# Fitting a nanobody to the strands of a Bacillus DUF1653 protein

An exposed set of β-strands poses a mixed chemical problem: a binder must cover aromatic and aliphatic side chains while accommodating the charges and backbone polar groups beside them. Here the target is a DUF1653 domain-containing protein from Bacillus, and the binder is a nanobody. All structures are computed, so every effect on binding is a prediction rather than a measurement.

Target sequence: MRVKDLILNQFTKGKKYEITHYDEDNGFTKYKGAVEAIDSTSIFVIVYECDGEKDEGSTWIHWREIDAIEEIE

Starting nanobody: DVQLVESGGGLVQAGGSLRLSCAASGFTFGDQYMYWGRQAPGKGREWVSGIFPESRSRAYAKSVKGRFTISRDNAKNTLYLQMNNLKPEDTALYYCARASRRHWFRTYWGQGTQVTVSS

Structure prediction before any mutation:
């Protein structure tokens, strides 16, 4: 089993997650959002909260940069 | 200056087709996750379809899968949405968006193009 598949299989499309994104240049960012799309390496998230502040945005995150995952409801 | 300009909307009968275009400028188009969203009157924004930059993988909301096709032409910096078999519930303002890679880059949206599907 490939490690990326283990990580990416944690997500169900349309469900909400708290995702900790780690990037070497920028450190940790914590998103709350709905994972709307997943490809072979990345997730696409419609974000409603970033680092505890209300947000209206979107991001895509490579599996190697996903540090933590928590399902919301 | 990031700009996203949508076009191709209009009034169409149910069962008809439209092709939306989004002209992009002010950034390296081919490196970005691009998507279409829509907003019907009195409702929140709904993600419709997106296309990943690396894999070119395409994704669709359940409500449009099989009817809509997203594509991109990186040479023309243009995102497309082919909409077939349109239904009255597809009536909305359709907007093109660029997702942020990092939280300091904002998600950019265009002004939108209106699609109205009459029964």
């Amino acid at each position: 089993m490939r490690v990326k598949d283990l990580i990416l299989n944690q997500f169900t499309k349309g469900k909400k997650y708290e995702i900790t994104h780690y990037d070497e240049d920028n450190g940790f960012t914590k998103y709350k959002g709905a994972v709307e799309a997943i490809d072979s390496t990345s997730i696409f998230v419609i974000v409603y909260e970033c680092d505890g502040e209300k947000d209206e945005g979107s991001t895509w995150i490579h599996w190697r940069e996903i540090d933590a995952i928590e399902e919301i409801e | 200056d990031v700009q996203l300009v949508e076009s191709g909307g209009g009034l169409v009968q149910a069962g008809g087709s439209l092709r939306l275009s989004c002209a992009a400028s002010g950034f390296t188009f081919g490196d970005q996750y691009m998507y279409w969203g829509r907003q019907a009157p009195g409702k929140g924004r709904e993600w419709v379809s997106g296309i990943f930059p690396e894999s070119r993988s395409r994704a669709y909301a359940k409500s449009v899968k099989g009817r809509f096709t997203i594509s991109r032409d990186n040479a023309k910096n243009t995102l497309y949405l082919q909409m077939n078999n349109l239904k009255p519930e597809d009536t909305a303002l359709y907007y093109c968006a660029r997702a942020s890679r990092r939280h300091w880059f904002r998600t950019y949206w265009g002004q939108g193009t209106q699609v109205t599907v009459s029964s």

The starting nanobody is the first working design. Its loops CDR1 and CDR2 cover the area around target F44 and W60, while CDR3 runs along the strand carrying target S58 and reaches target D23. Each change is made to the working design, which is replaced only when the prediction improves.

## 1. A99M

Changing binder A99 in CDR3 to methionine is expected to hurt greatly. Alanine rests against target F44, S58, T59 and W60, whereas the methionine design cannot be placed reliably. The longer side chain probably lacks room, and alanine stays.

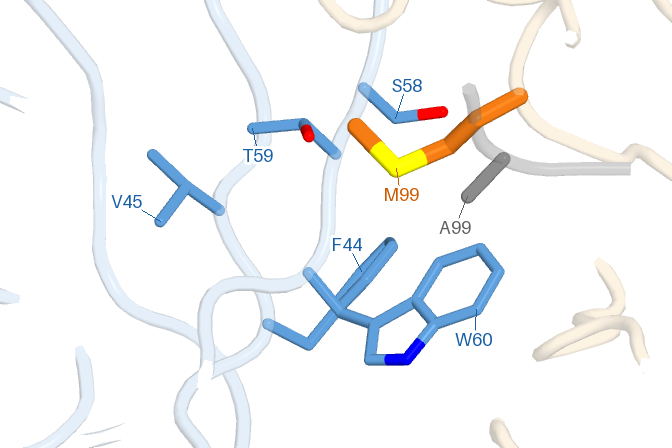
A99M laid onto the earlier pose, with the old side chain gray, the new one orange and target F44, V45, S58, T59 and W60 blue. Only one of the repeated predictions is pictured each time, with dashes for its possible hydrogen bonds; a bond that most other predictions lack is treated as absent in the text.

## 2. H103N

With H103N in CDR3, the prediction is essentially unchanged. Histidine lies against target C50, while asparagine finds no consistent partner. Neighboring binder W104 gains contacts with target Y31, C50 and D55, which may offset the loss. The change is not kept.

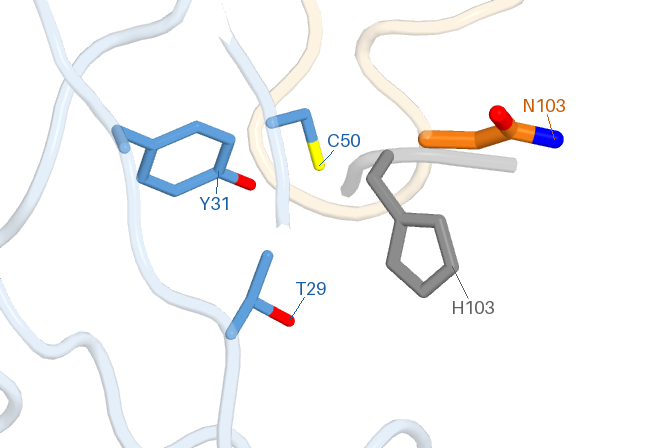
H103N with target T29, Y31 and C50.

## 3. Y33D

The CDR1 change Y33D comes out behind in the prediction. Tyrosine covers target F44 and W60, and with aspartate the binding pose becomes uncertain. A short, charged group is presumably a poor substitute for a ring beside these aromatic residues. The working design keeps tyrosine.

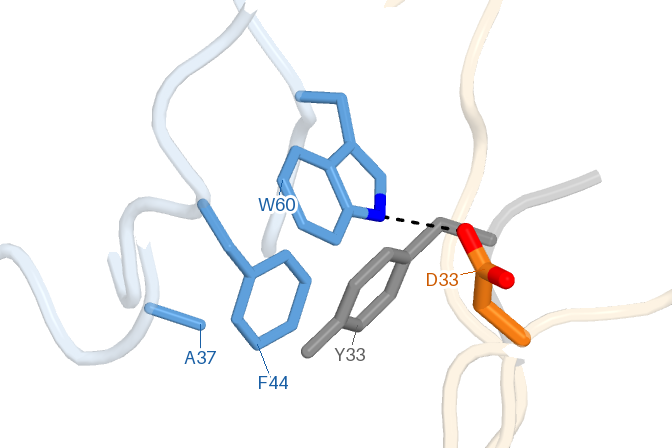
Y33D with target A37, F44 and W60.

## 4. A99Y

With tyrosine at binder position 99, the modelled interface deteriorates sharply. Alanine's fit against target F44, W60 and their neighbors gives way to an unsettled pose. Aromatic surroundings favor an added ring only if it fits, and this one apparently does not.

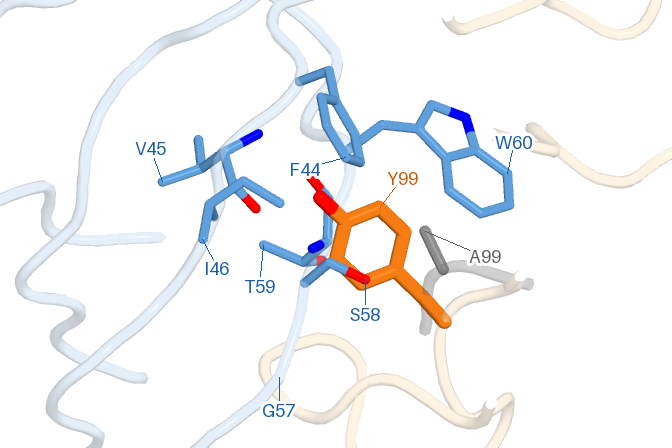
A99Y laid onto the earlier pose, among target residues including F44, S58 and W60.

## 5. A99L

The predicted effect of A99L is strongly negative. No dependable arrangement replaces alanine's packing on target F44 and S58 through W60. Leucine is entirely nonpolar, so bulk is a likelier cause than polarity. A99 is retained.

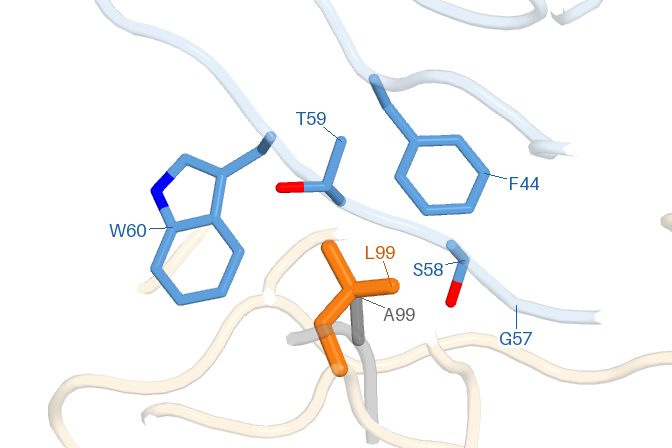
A99L laid onto the earlier pose, with target F44, G57, S58, T59 and W60.

## 6. F52Y

In CDR2, F52Y is expected to hurt severely. Phenylalanine lies across target A37, I38, D39, S42, I43 and F44, but the tyrosine design has no well-defined pose. The only addition is a hydroxyl, which may crowd this patch or be buried without a hydrogen-bond partner. F52 stays.

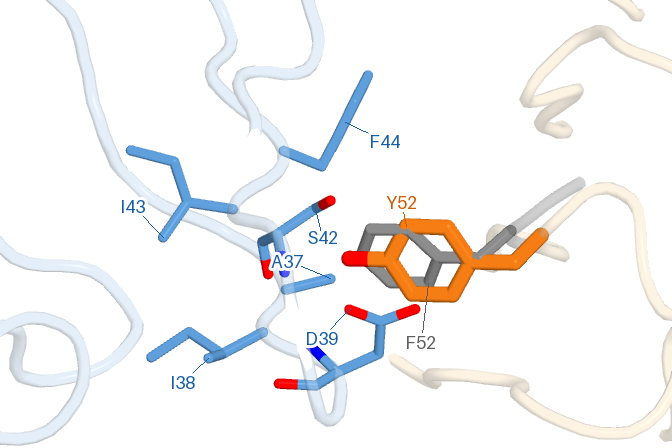
F52Y laid onto the earlier pose, with target A37 to D39 and S42 to F44.

## 7. Q32Y

With Q32Y in CDR1, the modelled interface improves greatly. Glutamine only grazes target W60, whereas tyrosine packs against it, plausibly because a flat ring offers the indole more surface than a flexible amide does.

CDR3 also adjusts. Binder R102 gains packing on target D23 and a backbone hydrogen bond to target Y31, which binder F105 now contacts too. Binder R101 loses its salt bridge to target E65. This becomes the working design.

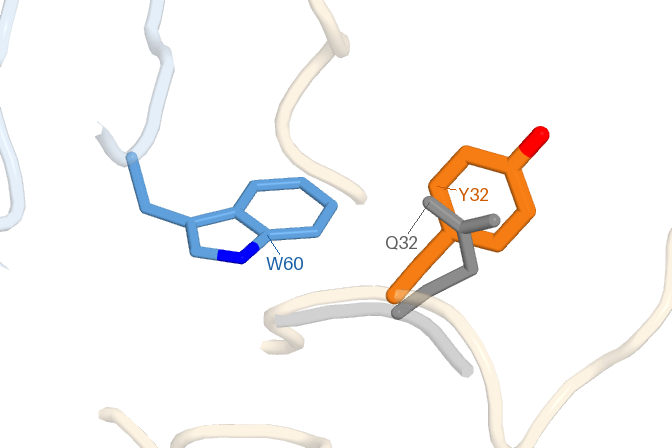
Q32Y with target W60.

## 8. Y33F

Y33F comes out ahead in the prediction. The binder's ring keeps target F44 and W60 and adds target A37, suggesting that it settles on this nonpolar patch more easily without the hydroxyl. Binder A59 also reaches A37, although packing is lost between binder Y35 and target I46, and between binder R102 and target D23. The working design now carries Q32Y and Y33F.

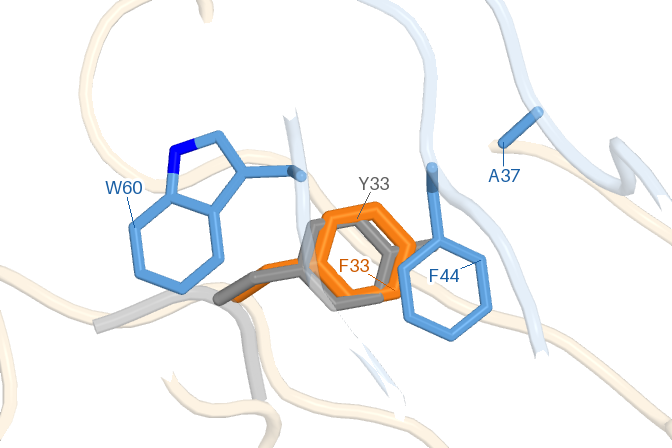
Y33F with target A37, F44 and W60.

## 9. A99W

A99W falls far behind the working design in the prediction. Alanine here touches target F44, S58 and W60, and tryptophan leaves the complex without a trustworthy pose. Together with methionine, tyrosine and leucine, it points to a space that holds little more than a methyl group.

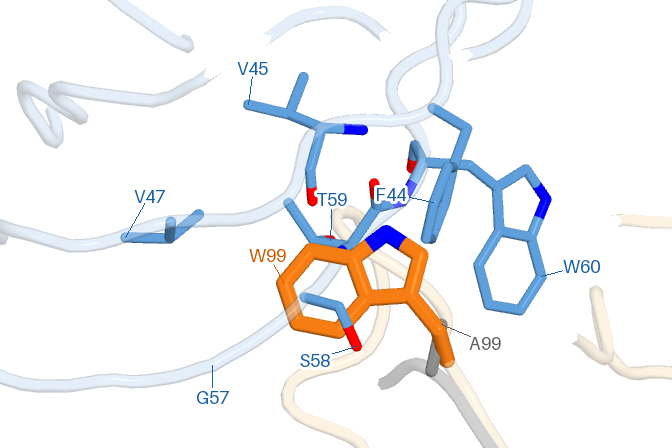
A99W laid onto the earlier pose, among target residues including F44, S58 and W60.

## 10. S100F

For S100F in CDR3, the predicted effect is large and negative. Both residues pair their backbone with that of target S58 and make a backbone hydrogen bond to target T59. These unchanged contacts do not explain the result. Serine is retained.

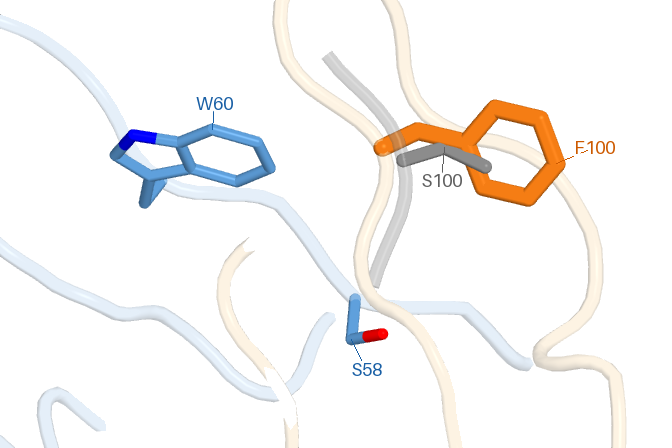
S100F with target S58 and W60.

## 11. F52K

Replacing binder F52 with lysine is expected to hurt badly. The ring's broad contact, from target A37 to D39 and S42 to F44, gives way to an uncertain pose. Although lysine could in principle pair with D39, a flexible, charged chain probably cannot replace that flat surface. The change is dropped.

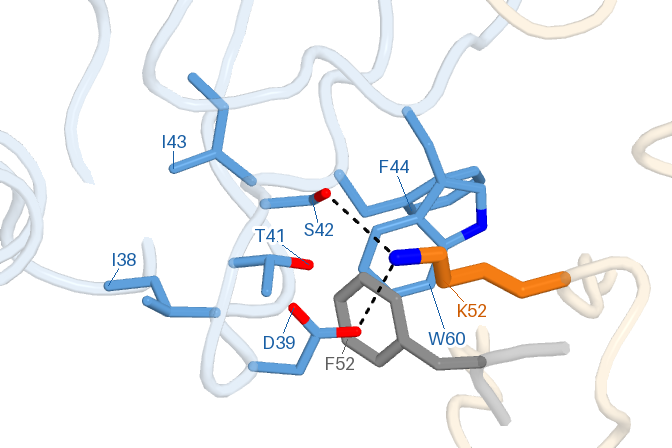
F52K among target residues including D39, F44 and W60.

## 12. F33W

The modelled interface deteriorates markedly with F33W. Phenylalanine fits against target A37, F44 and W60, while the tryptophan design cannot be positioned with confidence. The fused rings are likely too large or wrongly shaped for this spot, and F33 stays.

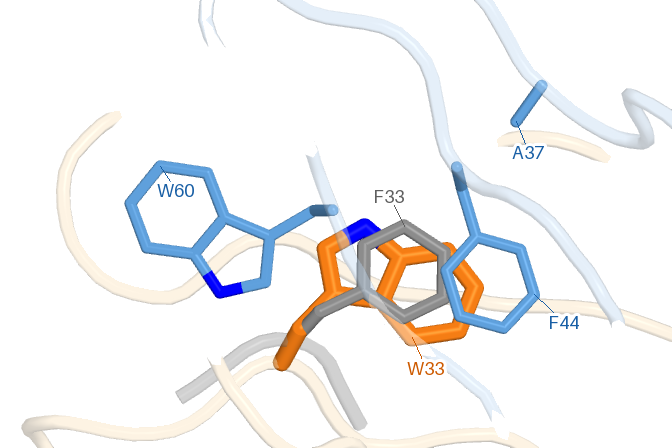
F33W with target A37, F44 and W60.

## 13. H103P

The CDR3 change H103P is expected to help. In the working design, histidine packs against and hydrogen-bonds to target N26, which proline merely brushes. Adjacent binder R102, however, gains packing on target H21 and N26 and a hydrogen bond to the backbone of target G27. Proline restricts the backbone and may favor a loop shape that presents this arginine well. H103P joins the working design.

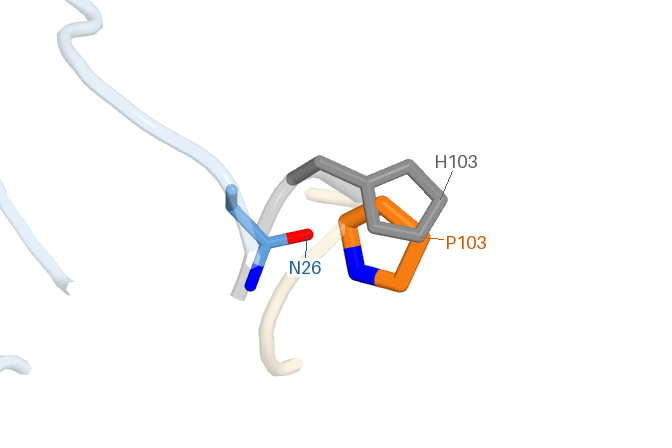
H103P with target N26.

## 14. F52I

F52I has a strongly negative predicted effect. Phenylalanine now touches target W60 as well as its earlier patch, and isoleucine yields no reliable pose. Hydrophobicity alone seems insufficient, since a branched chain lacks the ring's reach and flatness. F52 remains.

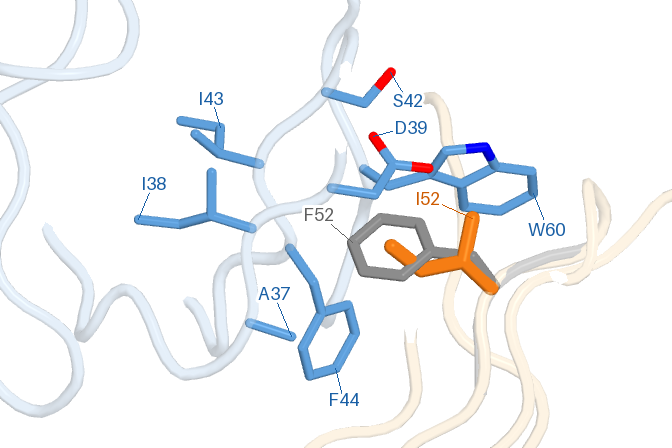
F52I laid onto the earlier pose, with target A37 to D39, S42 to F44 and W60.

## 15. D31N

D31N in CDR1 comes out about level in the prediction. Aspartate and asparagine both make only glancing contact with target W60, so the charge at this peripheral position appears to matter little. The working design keeps D31.

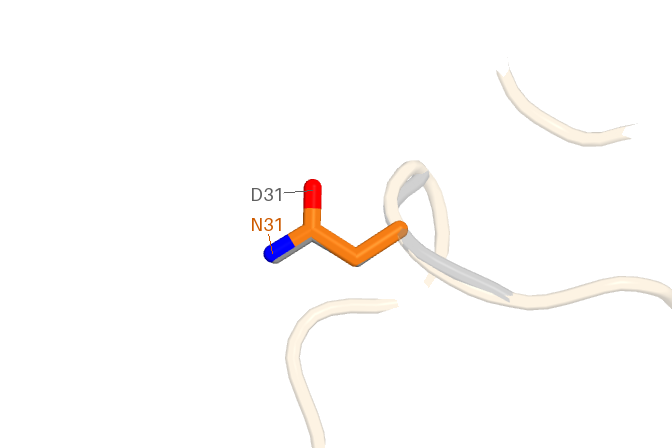
D31N, with no target residue near enough to be drawn.

## 16. P103L

Changing binder P103 to leucine is expected to hurt. Proline scarcely meets target N26, while leucine packs against target Y31. However, binder F105 loses its contact with target E56 and its backbone pairing with target S58. The new contact seems not to repay the disturbance to the loop, and proline is kept.

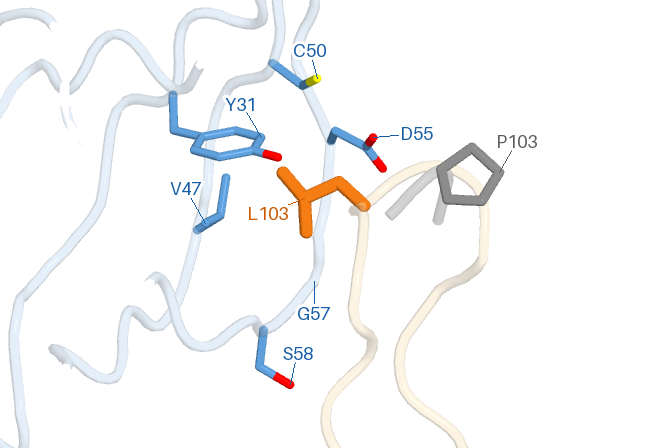
P103L with the old binder laid onto the new pose, among target residues including Y31, C50 and S58.

## 17. F33Y

With F33Y, the modelled interface deteriorates. The ring still meets target F44 and W60 but loses target A37, and binder S55 no longer packs on target D39. This mirrors design 8 and supports the inference that the hydroxyl interferes with seating the ring. F33 is retained.

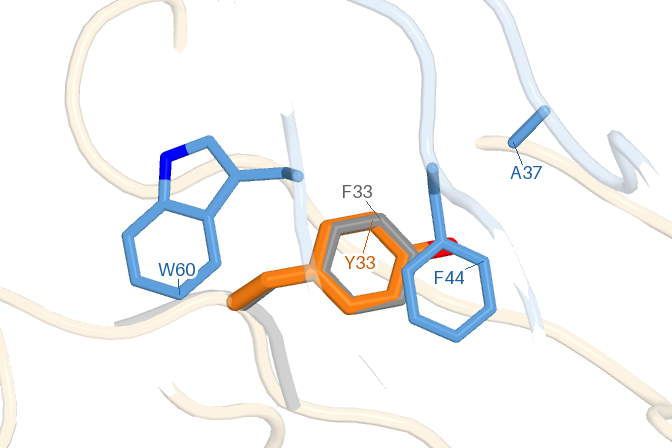
F33Y with target A37, F44 and W60.

## 18. P53L

P53L in CDR2 comes out behind in the prediction. Either residue contacts target W60, but with leucine, binder F52 loses W60 and binder S55 loses its packing on target D39. Proline probably helps hold its neighbors in place, and it stays.

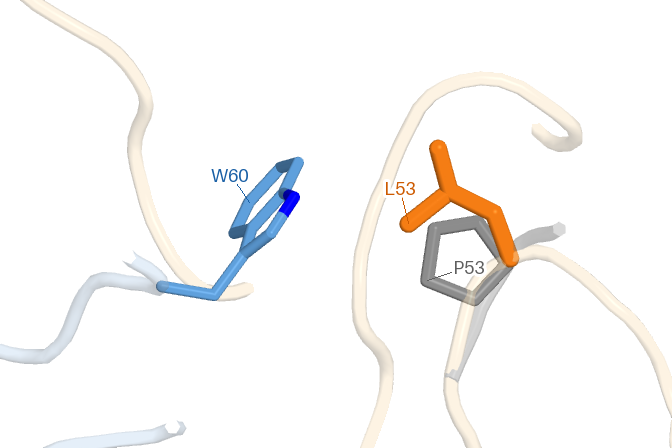
P53L with target W60.

## What this target asks of a binder

The best design overall is design 13, which carries Q32Y, Y33F and H103P. It comes out far ahead of the start in the prediction, and its interface is modelled with confidence.

Final nanobody: DVQLVESGGGLVQAGGSLRLSCAASGFTFGDYFMYWGRQAPGKGREWVSGIFPESRSRAYAKSVKGRFTISRDNAKNTLYLQMNNLKPEDTALYYCARASRRPWFRTYWGQGTQVTVSS

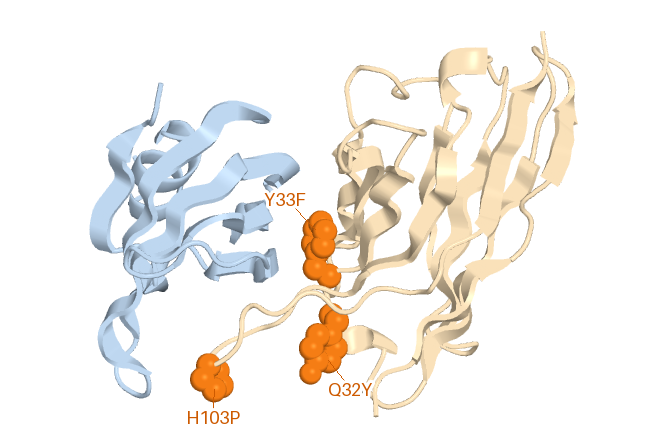
The final complex, with the target pale blue, the binder pale orange and the side chains that differ from the start as orange spheres.

The predictions favor a closely fitted aromatic cover over target A37, F44 and W60: tyrosine at binder position 32, phenylalanine at 33 and 52, and a small alanine at 99. Binder Y35 and framework W47 complete the packing around F44.

Polar contacts surround this core. The backbones of binder S100 and F105 pair with target S58, which also hydrogen-bonds to binder Y35 and T107. Binder S55 hydrogen-bonds to target D39, and binder R102 forms a salt bridge with target D23. Proline is favored at binder positions 53 and 103, probably for loop shape.

On the binder, the predictions disfavor extra bulk at 99, phenylalanine at 100 and leucine in place of either proline. They also disfavor a hydroxyl or charge at 33 or 52, a larger ring at 33 and a branched aliphatic chain at 52. At these core positions, a side chain appears to need the right shape as well as nonpolar character.